Interviewer: A methionine on one of the target's helices stands out, with successive turns of a binder helix lying against it. The target is a cupin type-2 domain-containing protein from Hoyosella, and its partner is an 84-residue minibinder.

Target sequence: MNSHYSAPGDGIALDTFDGIHVVKASAATTGGAYELFEVDVRPGPLVPLHTSPWGATAYVLEGTITFVSETVQHTLTRGASITITPGTPYTWNAAAPGARILAFTTGDGAGSFFADIARLPRDRTMDETMSVMAEIAHRHGVSVGTSPQSAIG

Starting binder: MRRRRRRRRRYRRNFWLILNLYMAIKQLKKAKKFLKKNPNDDSAKVKSVRRFANTLESLIKKFIETVEDDDIKDELKEALAAAN

Predicted structure:
């Protein structure tokens, strides 16, 4: 039986649209069963409403997260969790000064998506960046910018 | 050309904030179009979209004010106004 130790702060850091995702358990380590990220969530508006082909659970370690789906809105604080099934449209934000969460995702897809987002060039126009983001999302089966009408309906 | 270069420099400091604000404004515009097409509908779906739009607009207004570049901040405010 093998185990994998990850010290506090250790792991590949992926700077994505909602914050820095530190990989605590990679798909390679778990045999593709799940991935675990510690996320420093930046304060900001709701991230783009999206769906993912993987399931996810977020567990709040510190700060305040507003979670929004087509049917519910929740305020999550220390100790609260939210579980999202594959294909469920959702978004969220963190209140100032930010939040810290554990994000658990099923399968092996989330880390590769976050890695591609983290590699987005930072010196392009808004329109160019949004186009590249849409291409990345498409390759990973992620629907970004889904209208509330489409997401609800 | 010159405007294109200035926009690239400005975005580097607040890359994710600015990107998320523009995306949020686009989503708000879509939500408001839906609500305008359903003005007398009190269904759970319409109420949910209204709640989403109210939350999103409130957060957009709040976080626009944290954008450091005044020209980008003004562009975002204009885009927000056009979403109505």
């Amino acid at each position: 039986m093998n185990s994998h130790y990850s010290a506090p702060g250790d792991g590949i850091a992926l700077d994505t649209f909602d914050g820095i995702h530190v990989v605590k358990a990679s798909a390679a380590t778990t045999g593709g069963a799940y991935e675990l990220f510690e996320v420093d969530v930046r304060p900001g508006p709701l991230v783009p409403l999206h769906t993912s082909p993987w399931g996810a659970t977020a567990y709040v370690l510190e700060g305040t997260i507003t979670f929004v789906s087509e049917t519910v809105q929740h305020t999550l604080t220390r100790g609260a969790s939210i579980t999202i099934t594959p294909g469920t449209p959702y978004t969220w934000n963190a209140a100032a000064p930010g939040a810290r969460i554990l994000a658990f995702t099923t399968g092996d897809g989330a880390g590769s998506f976050f890695a591609d987002i983290a590699r987005l060039p930072r010196d392009r126009t808004m329109d160019e960046t949004m186009s590249v983001m849409a291409e990345i999302a498409h390759r990973h089966g992620v629907s970004v910018g889904t209208s509330p009408q489409s997401a609800i309906g | 050309m010159r405007r294109r270069r200035r926009r690239r420099r400005r975005y580097r400091r607040n890359f994710w904030l600015i990107l998320n604000l523009y995306m949020a404004i686009k989503q708000l515009k879509k939500a408001k179009k839906f609500l305008k097409k359903n003005p007398n509908d009190d269904s759970a779906k319409v109420k949910s979209v209204r709640r989403f739009a109210n939350t999103l607009e409130s957060l957009i207004k709040k976080f626009i004010e944290t954008v450091e570049d005044d020209d980008i901040k003004d562009e975002l405010k204009e885009a927000l106004a056009a979403a109505n």

How do they meet?

Designer: That methionine is target M126, part of a nonpolar patch with M130 and M133. The binder's first helix covers it and reaches the target loop from P43 to L49, which the second helix also touches. Every structure and change in binding here is a model's prediction, not a measurement.

Interviewer: What does the first trial, F15W+T55L, do to the binder?

Designer: It gives a predicted gain and becomes the reference, the design that further replacements build on. W15 keeps the contact with target T129 and trades R122 for F17 and M126, nonpolar partners that may suit its larger ring. L55 gives up a hydrogen bond to target Q73. Neither replacement can be credited separately.

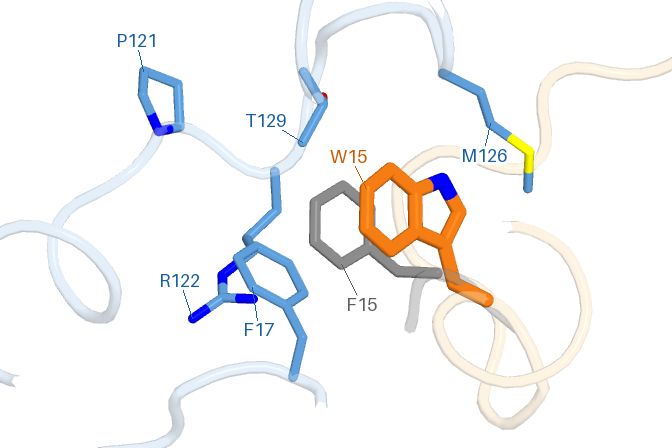
F15W near target F17, M126 and T129, with the old side chain gray, the new one orange and target residues blue. The close-ups each come from a single predicted structure, whose polar contacts are dashed; the discussion ignores those that don't recur across predictions.

Interviewer: What about L19Y+Y22F+L59K?

Designer: This is expected to be a stronger binder, and all three carry forward into the new reference. Where L19 touches target M126 and M130, Y19 spans F17, P48, T129, M130 and M133. F22 adds target M130 to M126, and K59 trades target L46 for N93. Fuller aromatic coverage of the methionines plausibly helps, though no replacement is isolated.

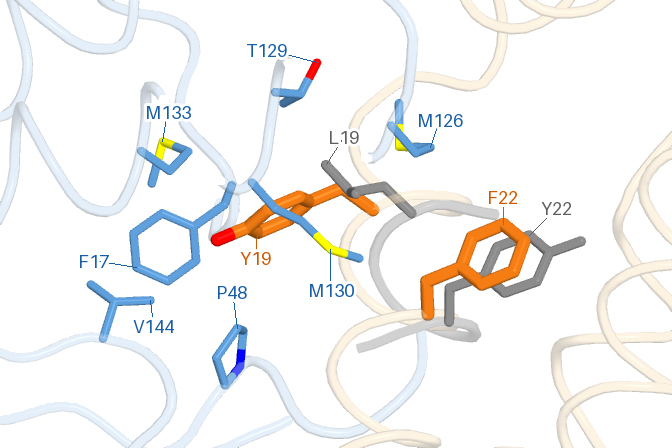
L19Y+Y22F among target F17, P48, M126, M130 and M133.

Interviewer: And W16H+F63A?

Designer: Predicted binding is about the same, so the reference stays. H16 loses tryptophan's contacts with target T16, I117, L120 and M133, but hydrogen-bonds to R42, which may compensate. A63 lets go of target P43 while still touching G44 and P45.

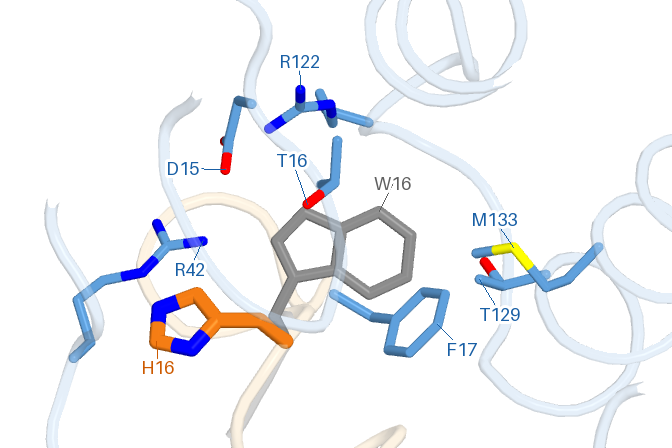
W16H beside target T16, F17 and R42.

Interviewer: How does Y19H+K59S fare?

Designer: It brings a large predicted loss, and the binder shifts position. H19 touches only target M126 and M133, so the smaller, more polar ring seems unable to bridge to F17 and P48. S59 leaves target P45 and N93 for a hydrogen bond to the L46 backbone.

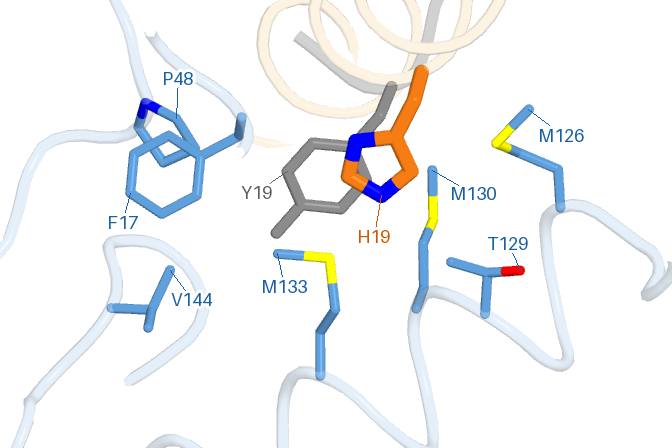
Y19H with target F17, P48, M126 and M133.

Interviewer: What happens with W16H+K59S+F63A?

Designer: Essentially no change is predicted, and the reference holds. H16 again hydrogen-bonds to target R42, S59 does so to the target's L46 backbone, and A63 keeps target G44 and P45. Since serine is tolerated here, Y19H is the likelier cause of the previous loss.

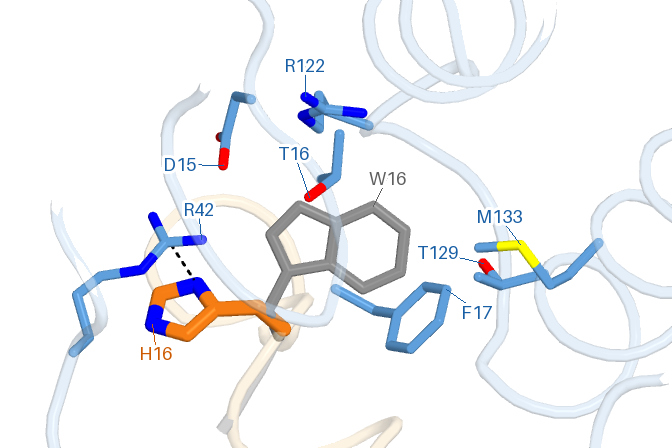
W16H with target F17, R42 and M133.

Interviewer: And the trial with W16H+Q27N+K30M?

Designer: A weaker binder is expected. N27 keeps glutamine's hydrogen bond to the target's T146 backbone and its contact with P148, but no longer reaches P48 or L49. M30 adds target P148 to S147, while H16 again exchanges nonpolar contacts for a bond to target R42.

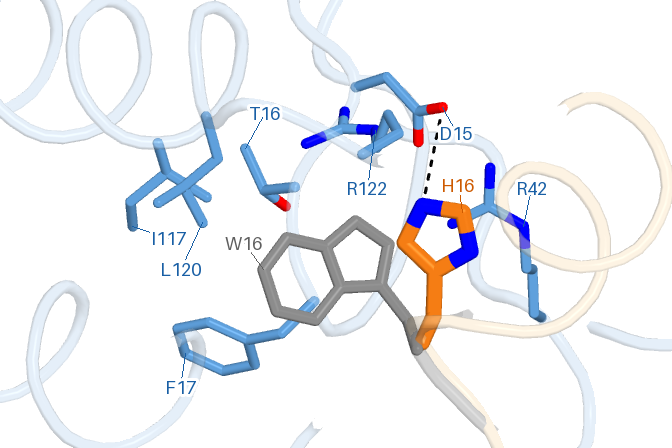
W16H near target F17, R42, I117 and L120.

Interviewer: What does W16H+Q27N give?

Designer: A predicted loss too, so the decline doesn't require K30M. H16 touches target F17 and R42 without the hydrogen bond, and N27 again misses target P48 and L49. Because W16H is tolerated in other combinations, I suspect asparagine, one carbon shorter than glutamine, cannot span the two target loops.

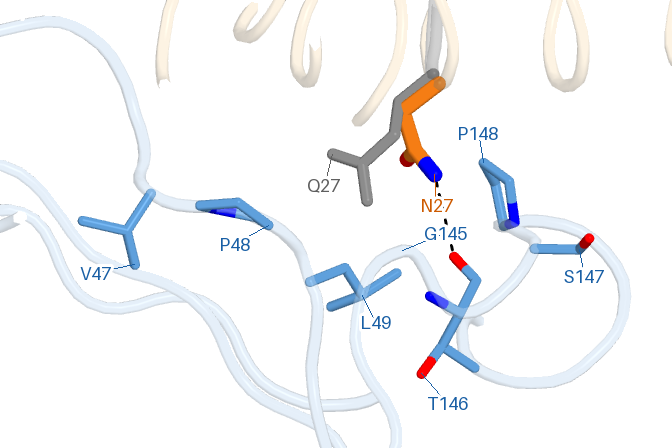
Q27N among target P48, L49, T146 and P148.

Interviewer: How about Y19L+F22R+Q27N?

Designer: The predicted loss is large. L19 stays on the target's methionine helix but drops F17, P48 and M133. R22 brings charge to a nonpolar patch and loses target M130, while N27 only grazes target P48 and G145. Each could contribute.

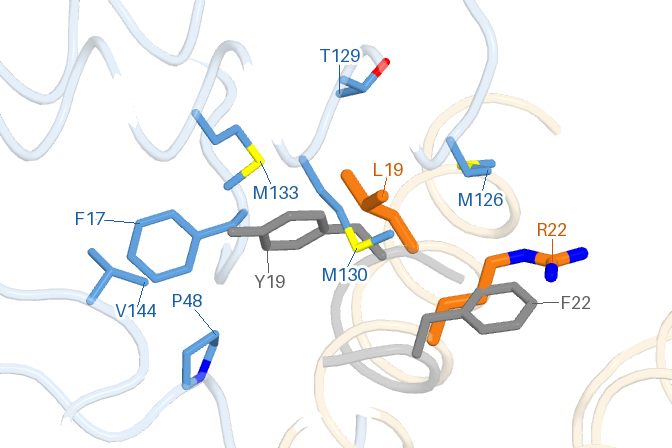
Y19L+F22R facing target F17, P48, M126 and M130.

Interviewer: What comes of Y19M+Q27Y+R51E?

Designer: It is expected to be a much weaker binder. M19 reaches only target M126 and T129, suggesting that a flexible nonpolar chain doesn't substitute for tyrosine's broad ring. Y27 touches target P48 and G145 but lacks the T146 hydrogen bond. Binder R51 merely brushes target T71, and E51 has no lasting contact.

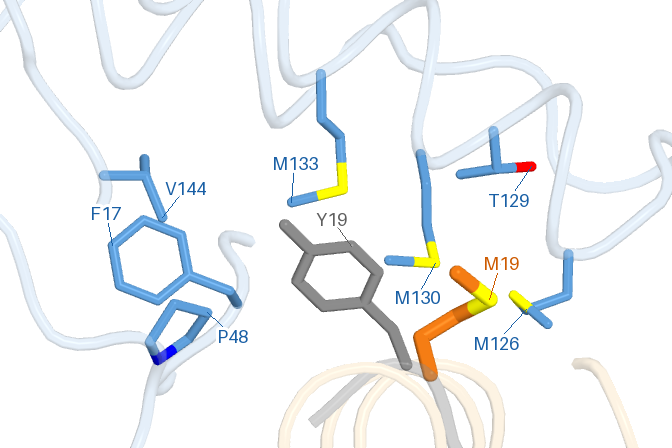
Y19M near target F17, P48, M126 and T129.

Interviewer: And R12H+M23I?

Designer: That gives a large predicted loss. H12 loses arginine's contact with target R122. I23 keeps target P48 but not M130, perhaps because branched isoleucine lacks methionine's reach. Binder Q27 also loses its hold on target T146 and P148. The two replacements' effects can't be separated.

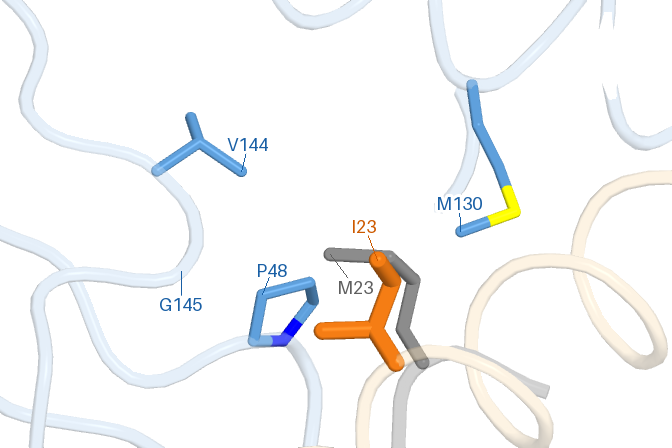
M23I beside target P48, M130 and V144.

Interviewer: Where does Y19R+F22Y land?

Designer: Far below the reference, as a much weaker predicted binder. R19 forms a salt bridge with target D18 but keeps only M130 of tyrosine's partners, and Y22 comes away from target M126 and M130. The new charge pair apparently can't repay the lost nonpolar packing.

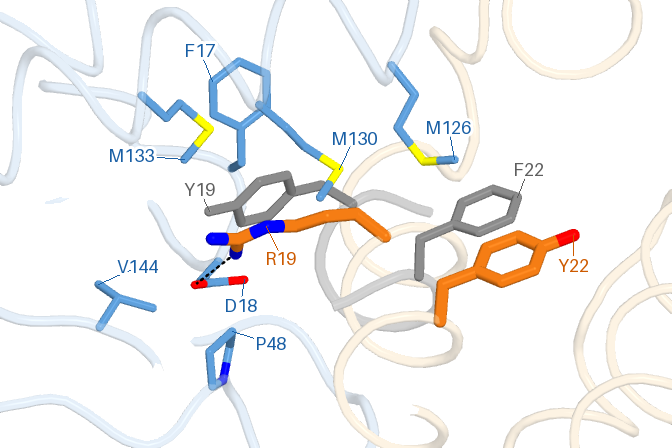
Y19R+F22Y with target D18, M126 and M130.

Interviewer: What about R12M+K30E?

Designer: Predicted binding stays roughly level, and the reference is kept. M12 rests against target R122 as arginine does, while E30 only skims the target loop where lysine touches S147. Neither binder position seems to need its positive charge.

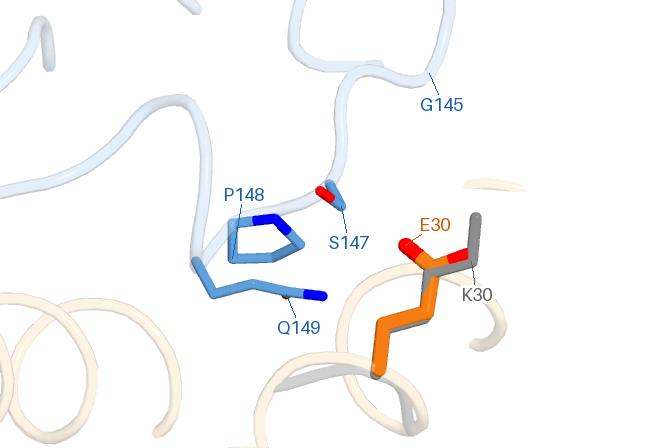
K30E near target G145, S147, P148 and Q149.

Interviewer: How does L21M+S48N+V49I do?

Designer: It comes out as a predicted loss. M21 retains target P45, and binder position 48 remains peripheral. I49 touches target P148 where valine touches I152, while binder Q27 and K45 lose hydrogen bonds to the target backbone at T146 and Q149. The added bulk may disturb that stretch.

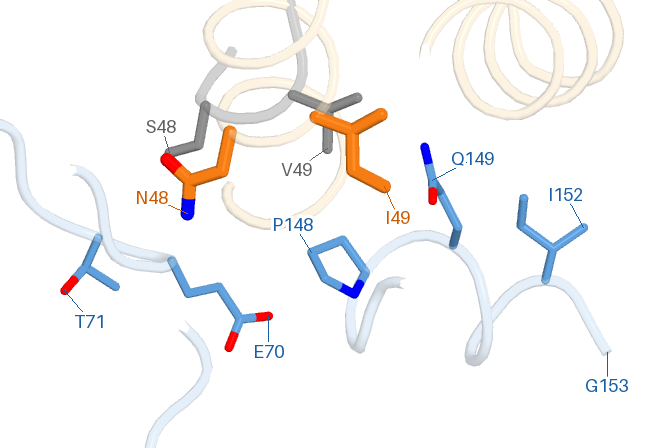
S48N+V49I among target E70, T71, P148 and I152.

Interviewer: And R8E+Y19L?

Designer: This is expected to be a weaker binder. E8 loses arginine's salt bridge with target E128, which it may now repel, and its contact with T125. L19 again misses target F17 and P48. Either replacement could be responsible.

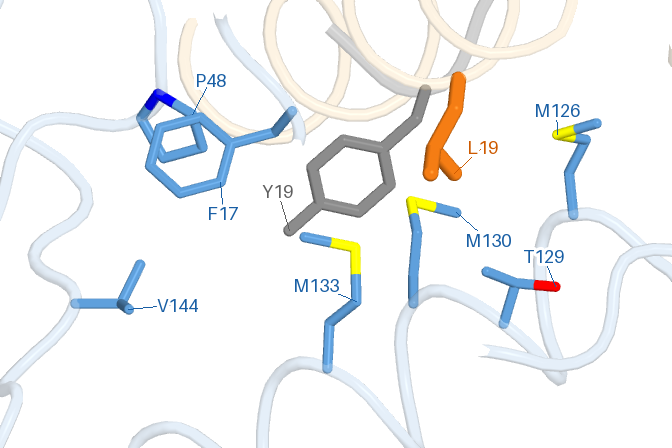
Y19L with target F17, P48, T129 and M133.

Interviewer: What does F52L+F63E do?

Designer: A loss is predicted. F52 lies against target L46, L49, V68, T91, P148 and I152, whereas the smaller leucine makes only glancing contacts, probably leaving that largely nonpolar surface underfilled. E63 keeps target G44 and P45, as the tolerated alanine does, although its charge could carry a cost.

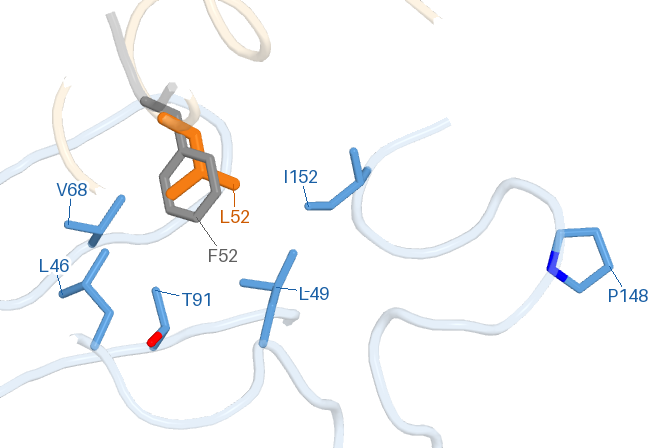
F52L among target L46, L49, V68 and T91.

Interviewer: How about K26R+K45V+F63W?

Designer: The prediction is a weaker binder. V45 still touches target Q149 but loses lysine's hydrogen bond to its backbone, along with I152 and G153. R26 loosens the contact with target M130. W63 keeps phenylalanine's partners and adds a hydrogen bond to the target's G44 backbone, apparently too little to compensate.

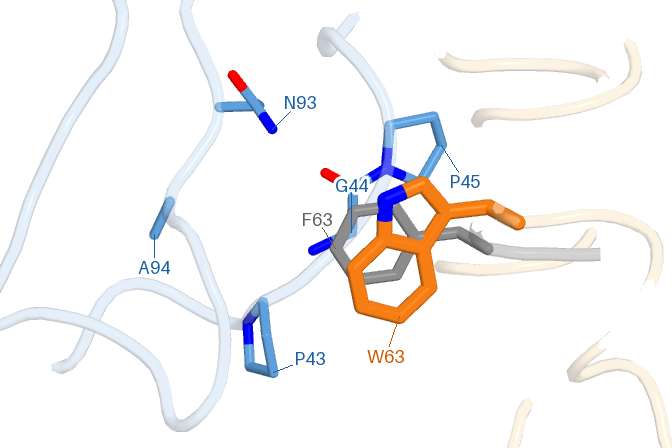
F63W beside target P43, G44 and P45.

Interviewer: Which design is best overall?

Designer: The one from the second trial, carrying F15W+L19Y+Y22F+T55L+L59K. It shows a large predicted gain over the start, with a confidently modelled interface.

Final binder: MRRRRRRRRRYRRNWWLIYNLFMAIKQLKKAKKFLKKNPNDDSAKVKSVRRFANLLESKIKKFIETVEDDDIKDELKEALAAAN

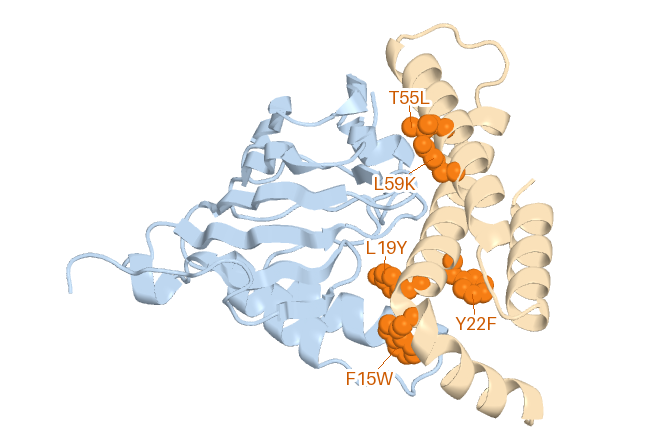
The whole final complex, with the target pale blue, the binder pale orange and side chains that differ from the start as orange spheres.

Interviewer: So what does this target want from a binder?

Designer: The predictions favor broad aromatic side chains over its methionine patch, supplied by binder W15, Y19 and F22. The case is clearest for Y19, which links that patch to target F17 and P48. Every trial putting histidine, leucine, methionine or arginine in its place gives a predicted loss, though always alongside other replacements.

They also favor reach, with binder M23 spanning target P48 and M130, Q27 and K45 hydrogen-bonding to the target backbone, and R8 pairing with target E128. A large nonpolar ring suits binder position 52. Binder positions 16, 30, 59 and 63 tolerate some change.

These inferences all come from combined replacements, but the predictions favor keeping charge off the methionine patch, not shortening the bridging side chains, and not trading broad nonpolar packing at binder position 19 for a salt bridge.